# Shaping a minibinder for a putative sulfur carrier protein

The target is a putative sulfur carrier protein from the Terrabacteria group.

Target sequence: MARVLLPSALRPYADGAHELDIEGPTLRDVLDTLRTRSPALERRLRDERGTLRRYVNFYIDGDECRTLDGVDTPLSATTELMIIPAVAGG

Starting binder: GEEEIARRKAAIIKKVDRLLRQKRVDVKEVFEVVAALRKLAAIDPENARHLRELANVLEEQVRKLKAKPSPSLNSMVKSILAEIKRHLQ

Structure prediction before any mutation:
Amino acid sequence: MARVLLPSALRPYADGAHELDIEGPTLRDVLDTLRTRSPALERRLRDERGTLRRYVNFYIDGDECRTLDGVDTPLSATTELMIIPAVAGG
Amino acid sequence: GEEEIARRKAAIIKKVDRLLRQKRVDVKEVFEVVAALRKLAAIDPENARHLRELANVLEEQVRKLKAKPSPSLNSMVKSILAEIKRHLQ
């Protein structure tokens, strides 16, 4: 189970929660589970095609996922996944 | 106590605001924010996990920026700093 740390702007979509414990062996699986549990939150993270939004960074134990295996990056029970909106509309 | 927590939050926000106005963040000052976040986490148990992870993410990205400066790494560091400010407000 990965620990998902939410940015301030996304907490309203998770009933104010600062963090969630989500099952998934990869980032994709965690986001798929999130889609079932909190679809409005998931839509802030991926588009309708399942592509990660360019304006959102996903830090897996400190490394942004695009420098790793992207959505296929493996996660473990000790993983801290921190989601942070990107500045400057990239 | 809560007064000490508020004072430290205000000091961090002030440093973050200065860094966000810089075209290229001062790496030394970013490391000072990392240290300040960790000290704050030690006295604010309600927020400690989030503060420590913000500090960890910030430290990792500023180390990369120090090693090989780039506009994209500078922007990532600023994104983390902006989230720190939002979290502390």

The target's site centres on a sheet bearing Leu5, Tyr59, Met82 and Ile84. Around it lie an acidic loop (Asp61 to Glu64), a helix carrying Ser8 and Arg11, and a tail ending at Gly90. The 89-residue binder faces it with helix 3 (including positions 49 to 64) and helix 4 (including 72 to 87).

All structures and binding outcomes here are predictions, untested by experiment. Each mutant is made from and compared with the incumbent, the best design so far. Changes are always to the binder, and target residues are marked as such.

## Mutant 1

Problem: Is valine in place of Leu54, with isoleucine in place of Lys64, worth pursuing?

Solution: No, predicted binding is far worse. Leu54 rests on target Met82, and Lys64 pairs with target Asp63. The mutant cannot be placed reliably, perhaps because it weakens both supports.

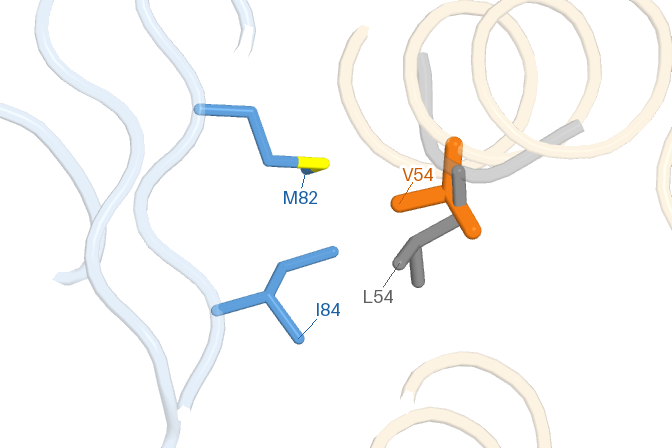
Valine in place of Leu54, overlaid on the earlier pose near target Met82 and Ile84, with the old side chain gray, the new orange and the target's residues blue. Dashes in these pictures mark polar contacts in a single prediction; some don't hold up in repeat predictions, and the text doesn't count them.

## Mutant 2

Problem: With aspartate in place of Glu53 and glutamine in place of Glu60, does binding go down?

Solution: Yes, it is predicted to drop sharply. Glu53 lies against target Leu5, Glu80 and Met82, and Glu60 against target Gly62. No dependable pose emerges, so the cause is uncertain.

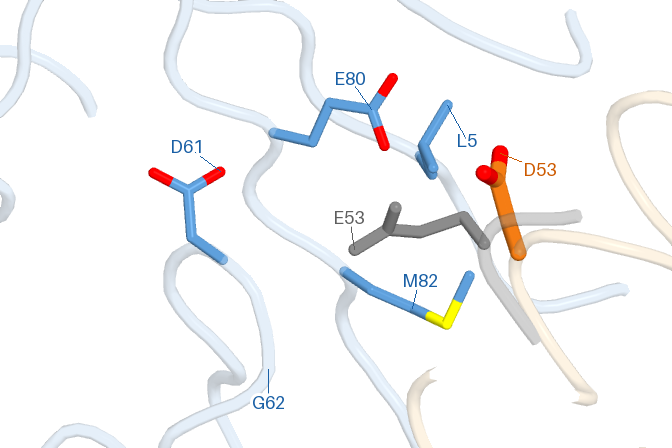
Aspartate in place of Glu53, near target Leu5, Glu80 and Met82.

## Mutant 3

Problem: Does leucine in place of Glu53, with arginine in place of Ser72, lose or gain affinity?

Solution: It gains predicted affinity and becomes the incumbent. Leu53 still meets target Leu5 and Glu80, probably relieving repulsion from the latter. Arg72 grazes the target's tail, where binder Ser75 gains a hydrogen bond. Either change could contribute.

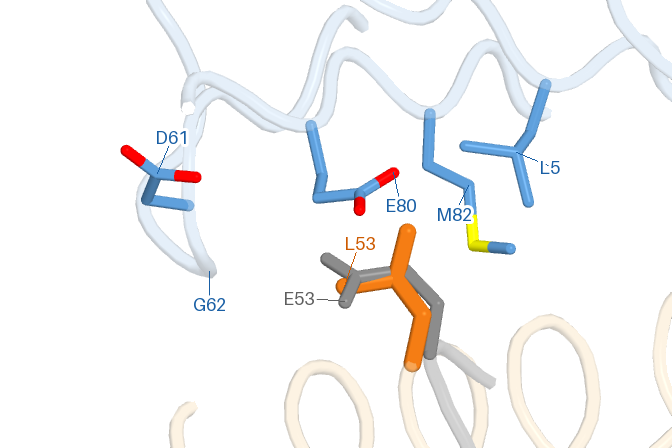
Leucine in place of Glu53, near target Leu5, Glu80 and Met82.

## Mutant 4

Problem: Does arginine in place of Asn56, with lysine in place of Glu60, enhance affinity?

Solution: Yes, modelled affinity rises, and both changes carry forward. Glu60 sits near the like charge of target Asp63, whereas Lys60 forms a salt bridge with it and a hydrogen bond to target Asp61's backbone. Arg56 adds only glancing contact. Positive charge appears to suit this loop.

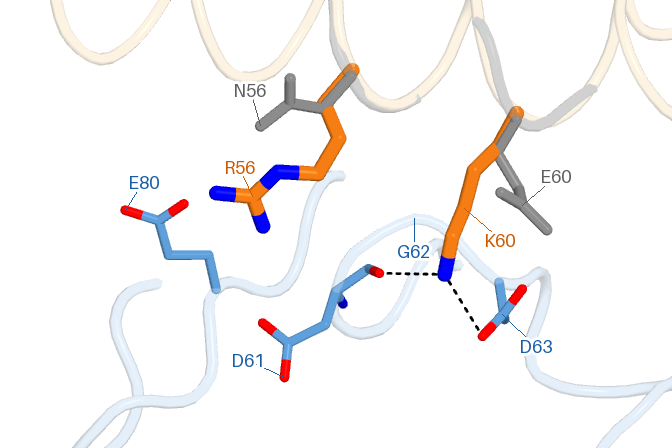
Lysine in place of Glu60 and arginine in place of Asn56, near target Asp61 and Asp63.

## Mutant 5

Problem: Might proline in place of Arg72, glycine in place of Ser75 and phenylalanine in place of Met76 weaken binding?

Solution: Yes, poorer binding is expected. All three positions lose touch with the target's tail, although Phe76 meets target Asn57 and Glu64. Glycine may also loosen the helix.

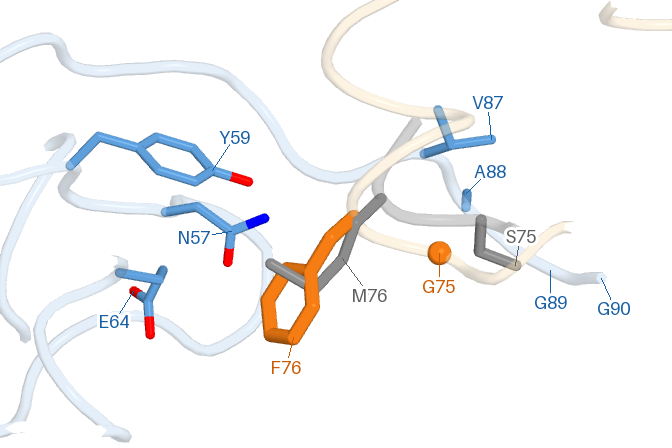
Phenylalanine in place of Met76 and glycine in place of Ser75, near target Asn57, Glu64 and Gly89.

## Mutant 6

Problem: Are serine in place of His50, phenylalanine in place of Leu53 and glutamine in place of Glu83 worth pursuing?

Solution: No, computed binding is much worse. Phe53 spreads across the sheet, but Ser50 no longer reaches target Leu5, and Gln83 loses the hydrogen bond to target Ser8's backbone. These losses may outweigh the added packing.

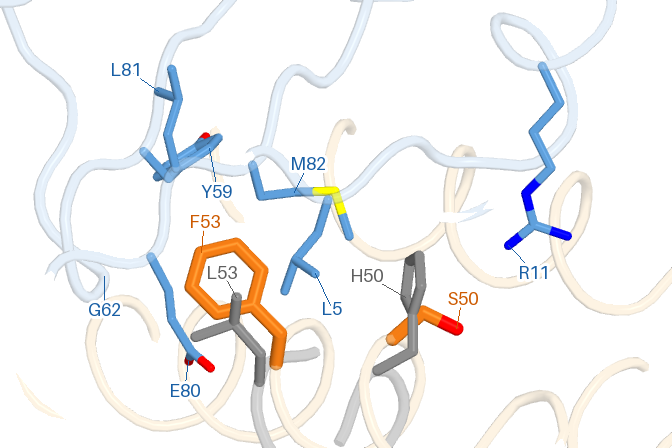
Phenylalanine in place of Leu53 and serine in place of His50, near target Leu5, Tyr59 and Met82.

## Mutant 7

Problem: With glutamate in place of His50 and glutamine in place of Met76, does binding go down?

Solution: Yes, predicted binding drops. Glu50 gains a salt bridge to target Arg11, but binder His87 loses its hydrogen bond there. Polar Gln76 only brushes target Tyr59 and Glu64, against which methionine nestles.

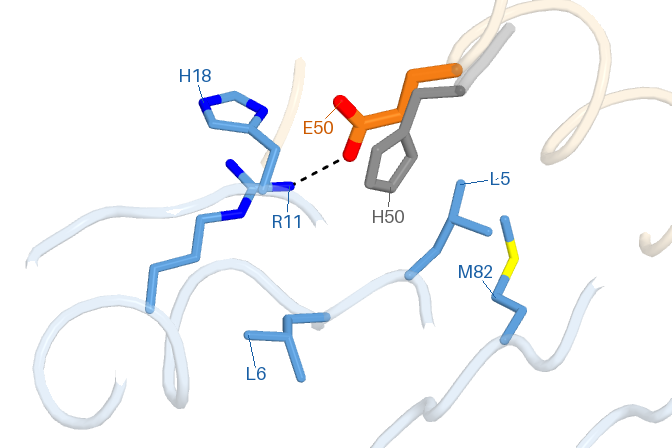
Glutamate in place of His50, near target Leu5, Arg11 and His18.

## Mutant 8

Problem: Does glutamate in place of Lys60, with arginine in place of Glu83, lose or gain affinity?

Solution: It loses heavily in predicted affinity, with no trustworthy pose. Lys60 pairs with target Asp63, and Glu83 bonds to target Ser8's backbone. Reversing both charges plausibly spoils both interactions.

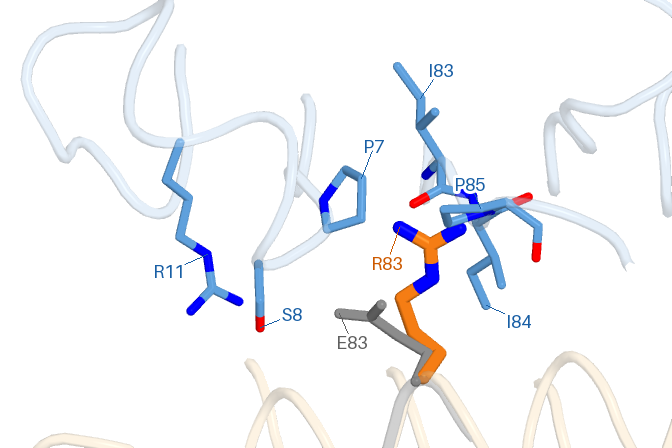
Arginine in place of Glu83, overlaid on the earlier pose near target Pro7, Ser8 and Arg11.

## Mutant 9

Problem: Does histidine in place of Lys60, with alanine in place of Ser79, enhance affinity?

Solution: No, modelled affinity is diminished. Histidine, usually neutral, trades the salt bridge with target Asp63 for a hydrogen bond. Ala79 touches target Ala86 and Val87 but lacks serine's bond to the latter's backbone.

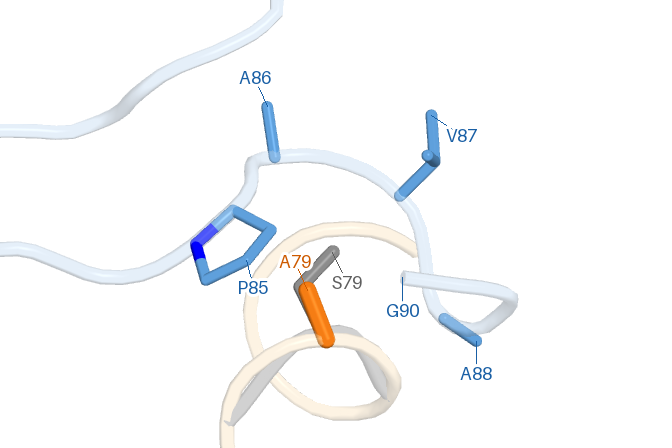
Alanine in place of Ser79, near target Ala86 and Val87.

## Mutant 10

Problem: Might phenylalanine in place of both Arg49 and His87 weaken binding?

Solution: Yes, far poorer binding is expected. Both rings find surfaces to lean on, but Arg49's salt bridge to target Glu19 and His87's hydrogen bond to target Arg11 disappear. Packing seems a poor substitute at this polar edge.

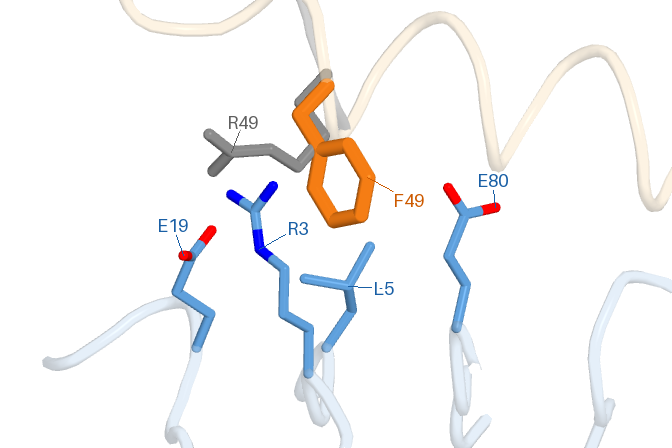
Phenylalanine in place of Arg49, near target Arg3, Leu5 and Glu19.

## Mutant 11

Problem: Are lysine in place of Arg49, aspartate in place of Arg56 and valine in place of Ser79 worth pursuing?

Solution: No, predicted binding is far worse. Lys49 preserves the bridge to target Glu19, but Val79 loses the bond to target Val87's backbone. Asp56 makes no lasting contact and may be repelled by the acidic loop.

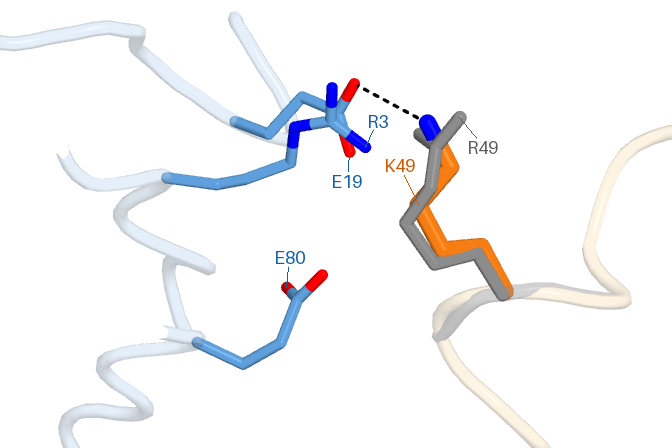
Lysine in place of Arg49, near target Arg3 and Glu19.

## Mutant 12

Problem: With tyrosine in place of both Arg49 and Val57, and tryptophan in place of Glu83, does binding go down?

Solution: Yes, computed binding falls steeply, leaving no reliable pose. The original residues meet target Glu19, Tyr59 and Ser8, respectively. Three large rings may crowd the interface while removing polar bonds.

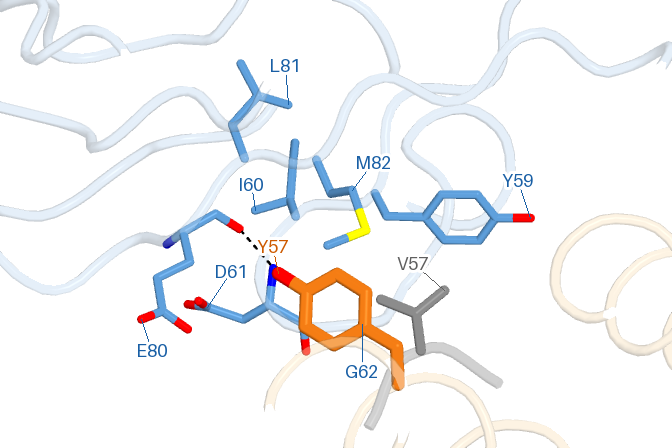
Tyrosine in place of Val57, near target Tyr59 and Met82.

## Mutant 13

Problem: With serine in place of Leu53, alanine in place of Gln61 and phenylalanine in place of Met76, is affinity lost or gained?

Solution: Predicted affinity falls. Ser53 exchanges packing for a hydrogen bond to target Glu80. Ala61 gives up glutamine's contacts with target Tyr59 and Gly62, and Phe76 merely skims that tyrosine.

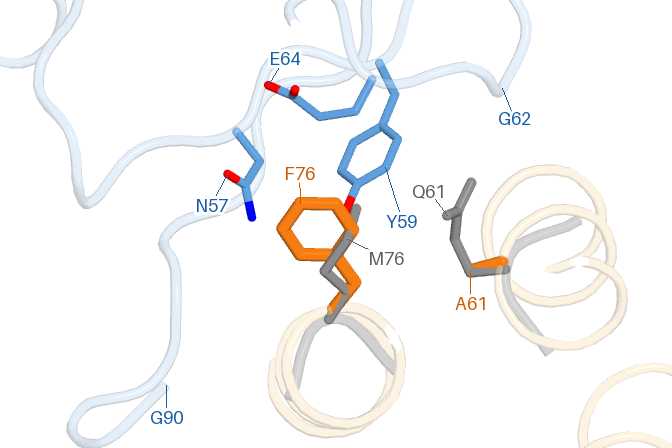
Phenylalanine in place of Met76 and alanine in place of Gln61, near target Tyr59 and Gly62.

## Mutant 14

Problem: Does phenylalanine in place of Leu53, with tyrosine in place of Arg56, enhance affinity?

Solution: No, modelled affinity is comparable, and the incumbent stays. Phe53 keeps leucine's partners, and both rings engage target Asp61, which Arg56 only grazes. The rings seem to fit, but the extra contact brings no evident benefit.

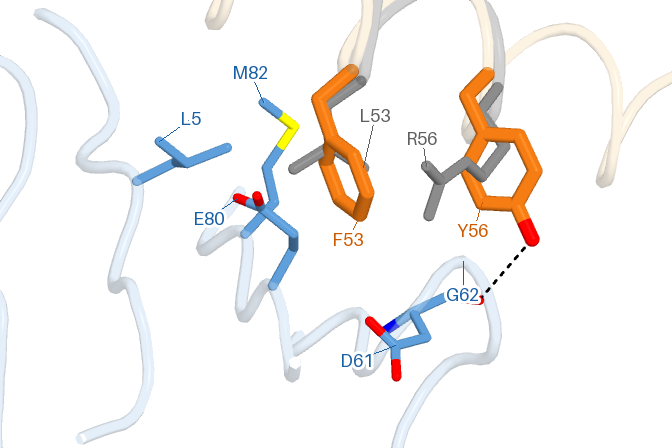
Phenylalanine in place of Leu53 and tyrosine in place of Arg56, near target Asp61 and Met82.

## Mutant 15

Problem: Might tyrosine in place of Lys64, with phenylalanine in place of Ile80, weaken binding?

Solution: Yes, much poorer binding is expected. Tyr64 reduces the salt bridge with target Asp63 to a hydrogen bond. Phe80 keeps target Tyr59 and Ile84 and adds target Met82, but may be too bulky over the sheet.

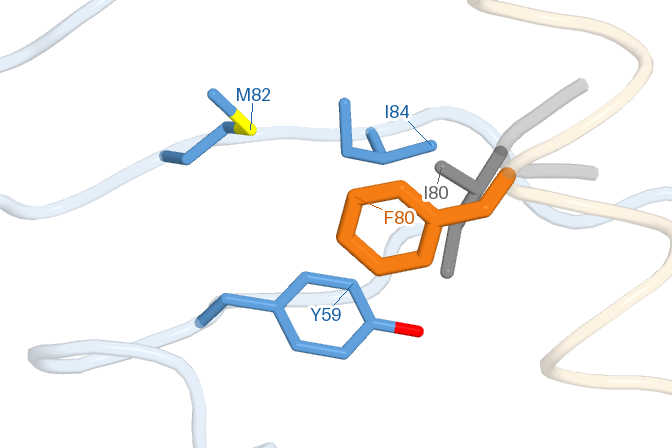
Phenylalanine in place of Ile80, near target Tyr59, Met82 and Ile84.

## Mutant 16

Problem: Is tyrosine in place of Leu53, with aspartate in place of Ser79, worth pursuing?

Solution: No, it is predicted to bind worse. Tyr53 loses target Met82, and binder Met76 loses target Gly90, while Asp79 retains serine's contacts. These small shifts do not clearly explain the result.

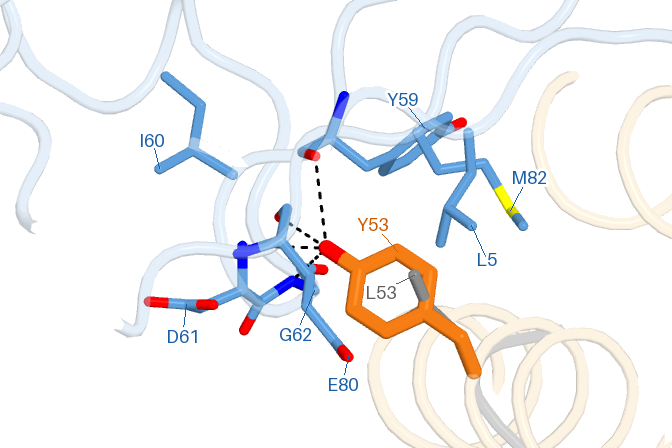
Tyrosine in place of Leu53, near target Leu5, Glu80 and Met82.

## Mutant 17

Problem: With histidine in place of Lys60 and tryptophan in place of Ile80, does binding go down?

Solution: Yes, predicted binding drops sharply, and the pose is uncertain. His60 also occurs in the milder mutant 9, suggesting that tryptophan fits badly where isoleucine meets target Tyr59 and Ile84, though neither change is isolated.

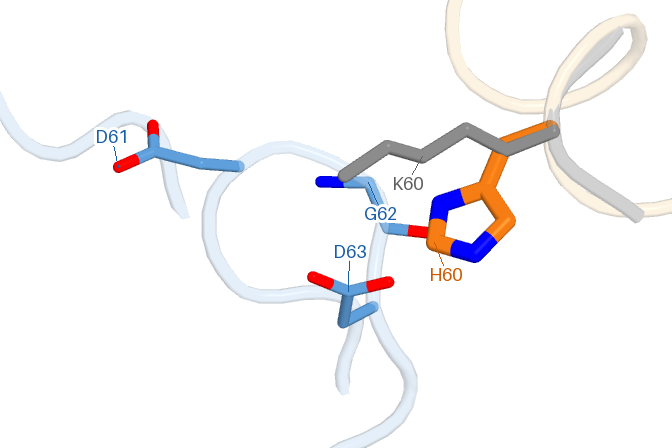
Histidine in place of Lys60, overlaid on the earlier pose near target Asp61 and Asp63.

## Mutant 18

Problem: With alanine in place of both Leu53 and Ile80, and arginine in place of Lys60, is affinity lost or gained?

Solution: Predicted affinity rises, making this the incumbent. Arg60 keeps the bridge to target Asp63. Ala53 retains only target Met82, and Ala80 hardly reaches target Ile84. Yet binder His50 gains a hydrogen bond to target Arg11, while binder Arg56 and Val57 settle against target Gly62 and Met82, respectively. Smaller side chains may let the helices sit closer.

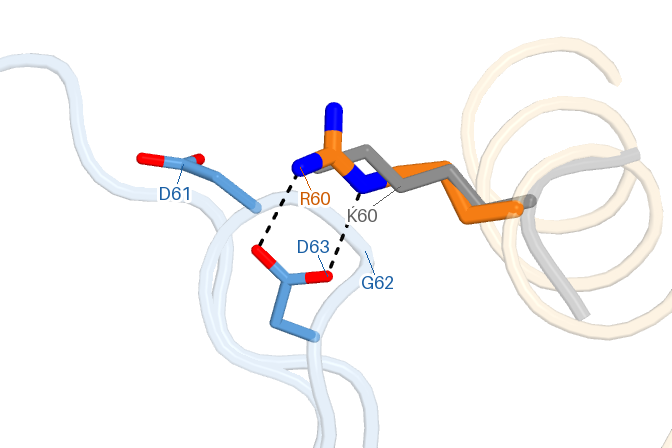
Arginine in place of Lys60, near target Asp61, Gly62 and Asp63.

## Mutant 19

Problem: Does asparagine in place of Arg56, with isoleucine in place of Glu83, enhance affinity?

Solution: No, computed affinity is greatly diminished, with no convincing pose. In the incumbent, Arg56 forms a salt bridge with target Asp61, and Glu83 bonds to target Ser8's side chain and backbone. Neutral asparagine and nonpolar isoleucine cannot reproduce those interactions.

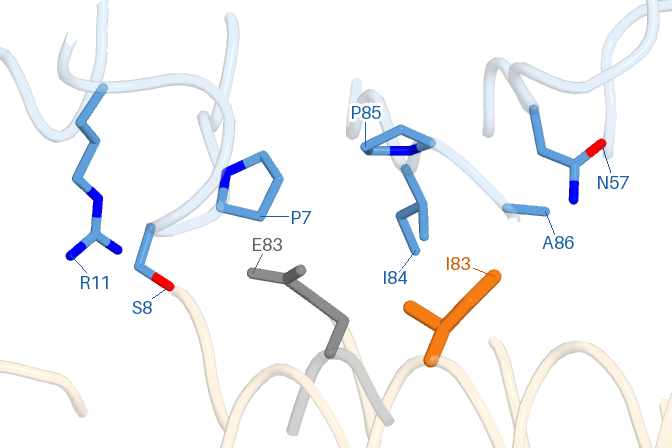
Isoleucine in place of Glu83, near target Pro7, Ser8 and Ile84.

## What the target wants

Mutant 18 is the best overall, with far better predicted binding than the start. Its changed residues are Ala53, Arg56, Arg60, Arg72 and Ala80.

Final binder: GEEEIARRKAAIIKKVDRLLRQKRVDVKEVFEVVAALRKLAAIDPENARHLRALARVLERQVRKLKAKPSPRLNSMVKSALAEIKRHLQ

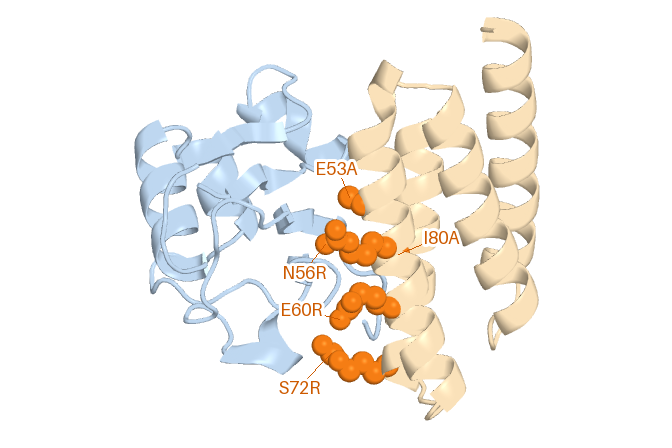
The final complex, with the target pale blue, the binder pale orange and side chains that differ from the start as orange spheres.

Because every mutant combines changes, preferences at single positions are inferences. The predictions favor positive side chains at binder positions 56, 60 and 64, facing target Asp61 and Asp63, although tyrosine appears tolerated at 56. They also favor keeping polar partners around the rim: Arg49 for target Glu19, His50 and His87 for target Arg11, Glu83 for target Ser8, and serines at 75 and 79 for the tail's backbone. Every mutant replacing Glu83 fares far worse.

Over the sheet, they favor binder Leu54, Val57, Gln61 and Met76 covering target Met82 and Tyr59, with small nonpolar residues at 53 and 80. They disfavor acids facing the acidic loop, aromatic bulk at 80, and trading the rim's salt bridges or hydrogen bonds for packing alone.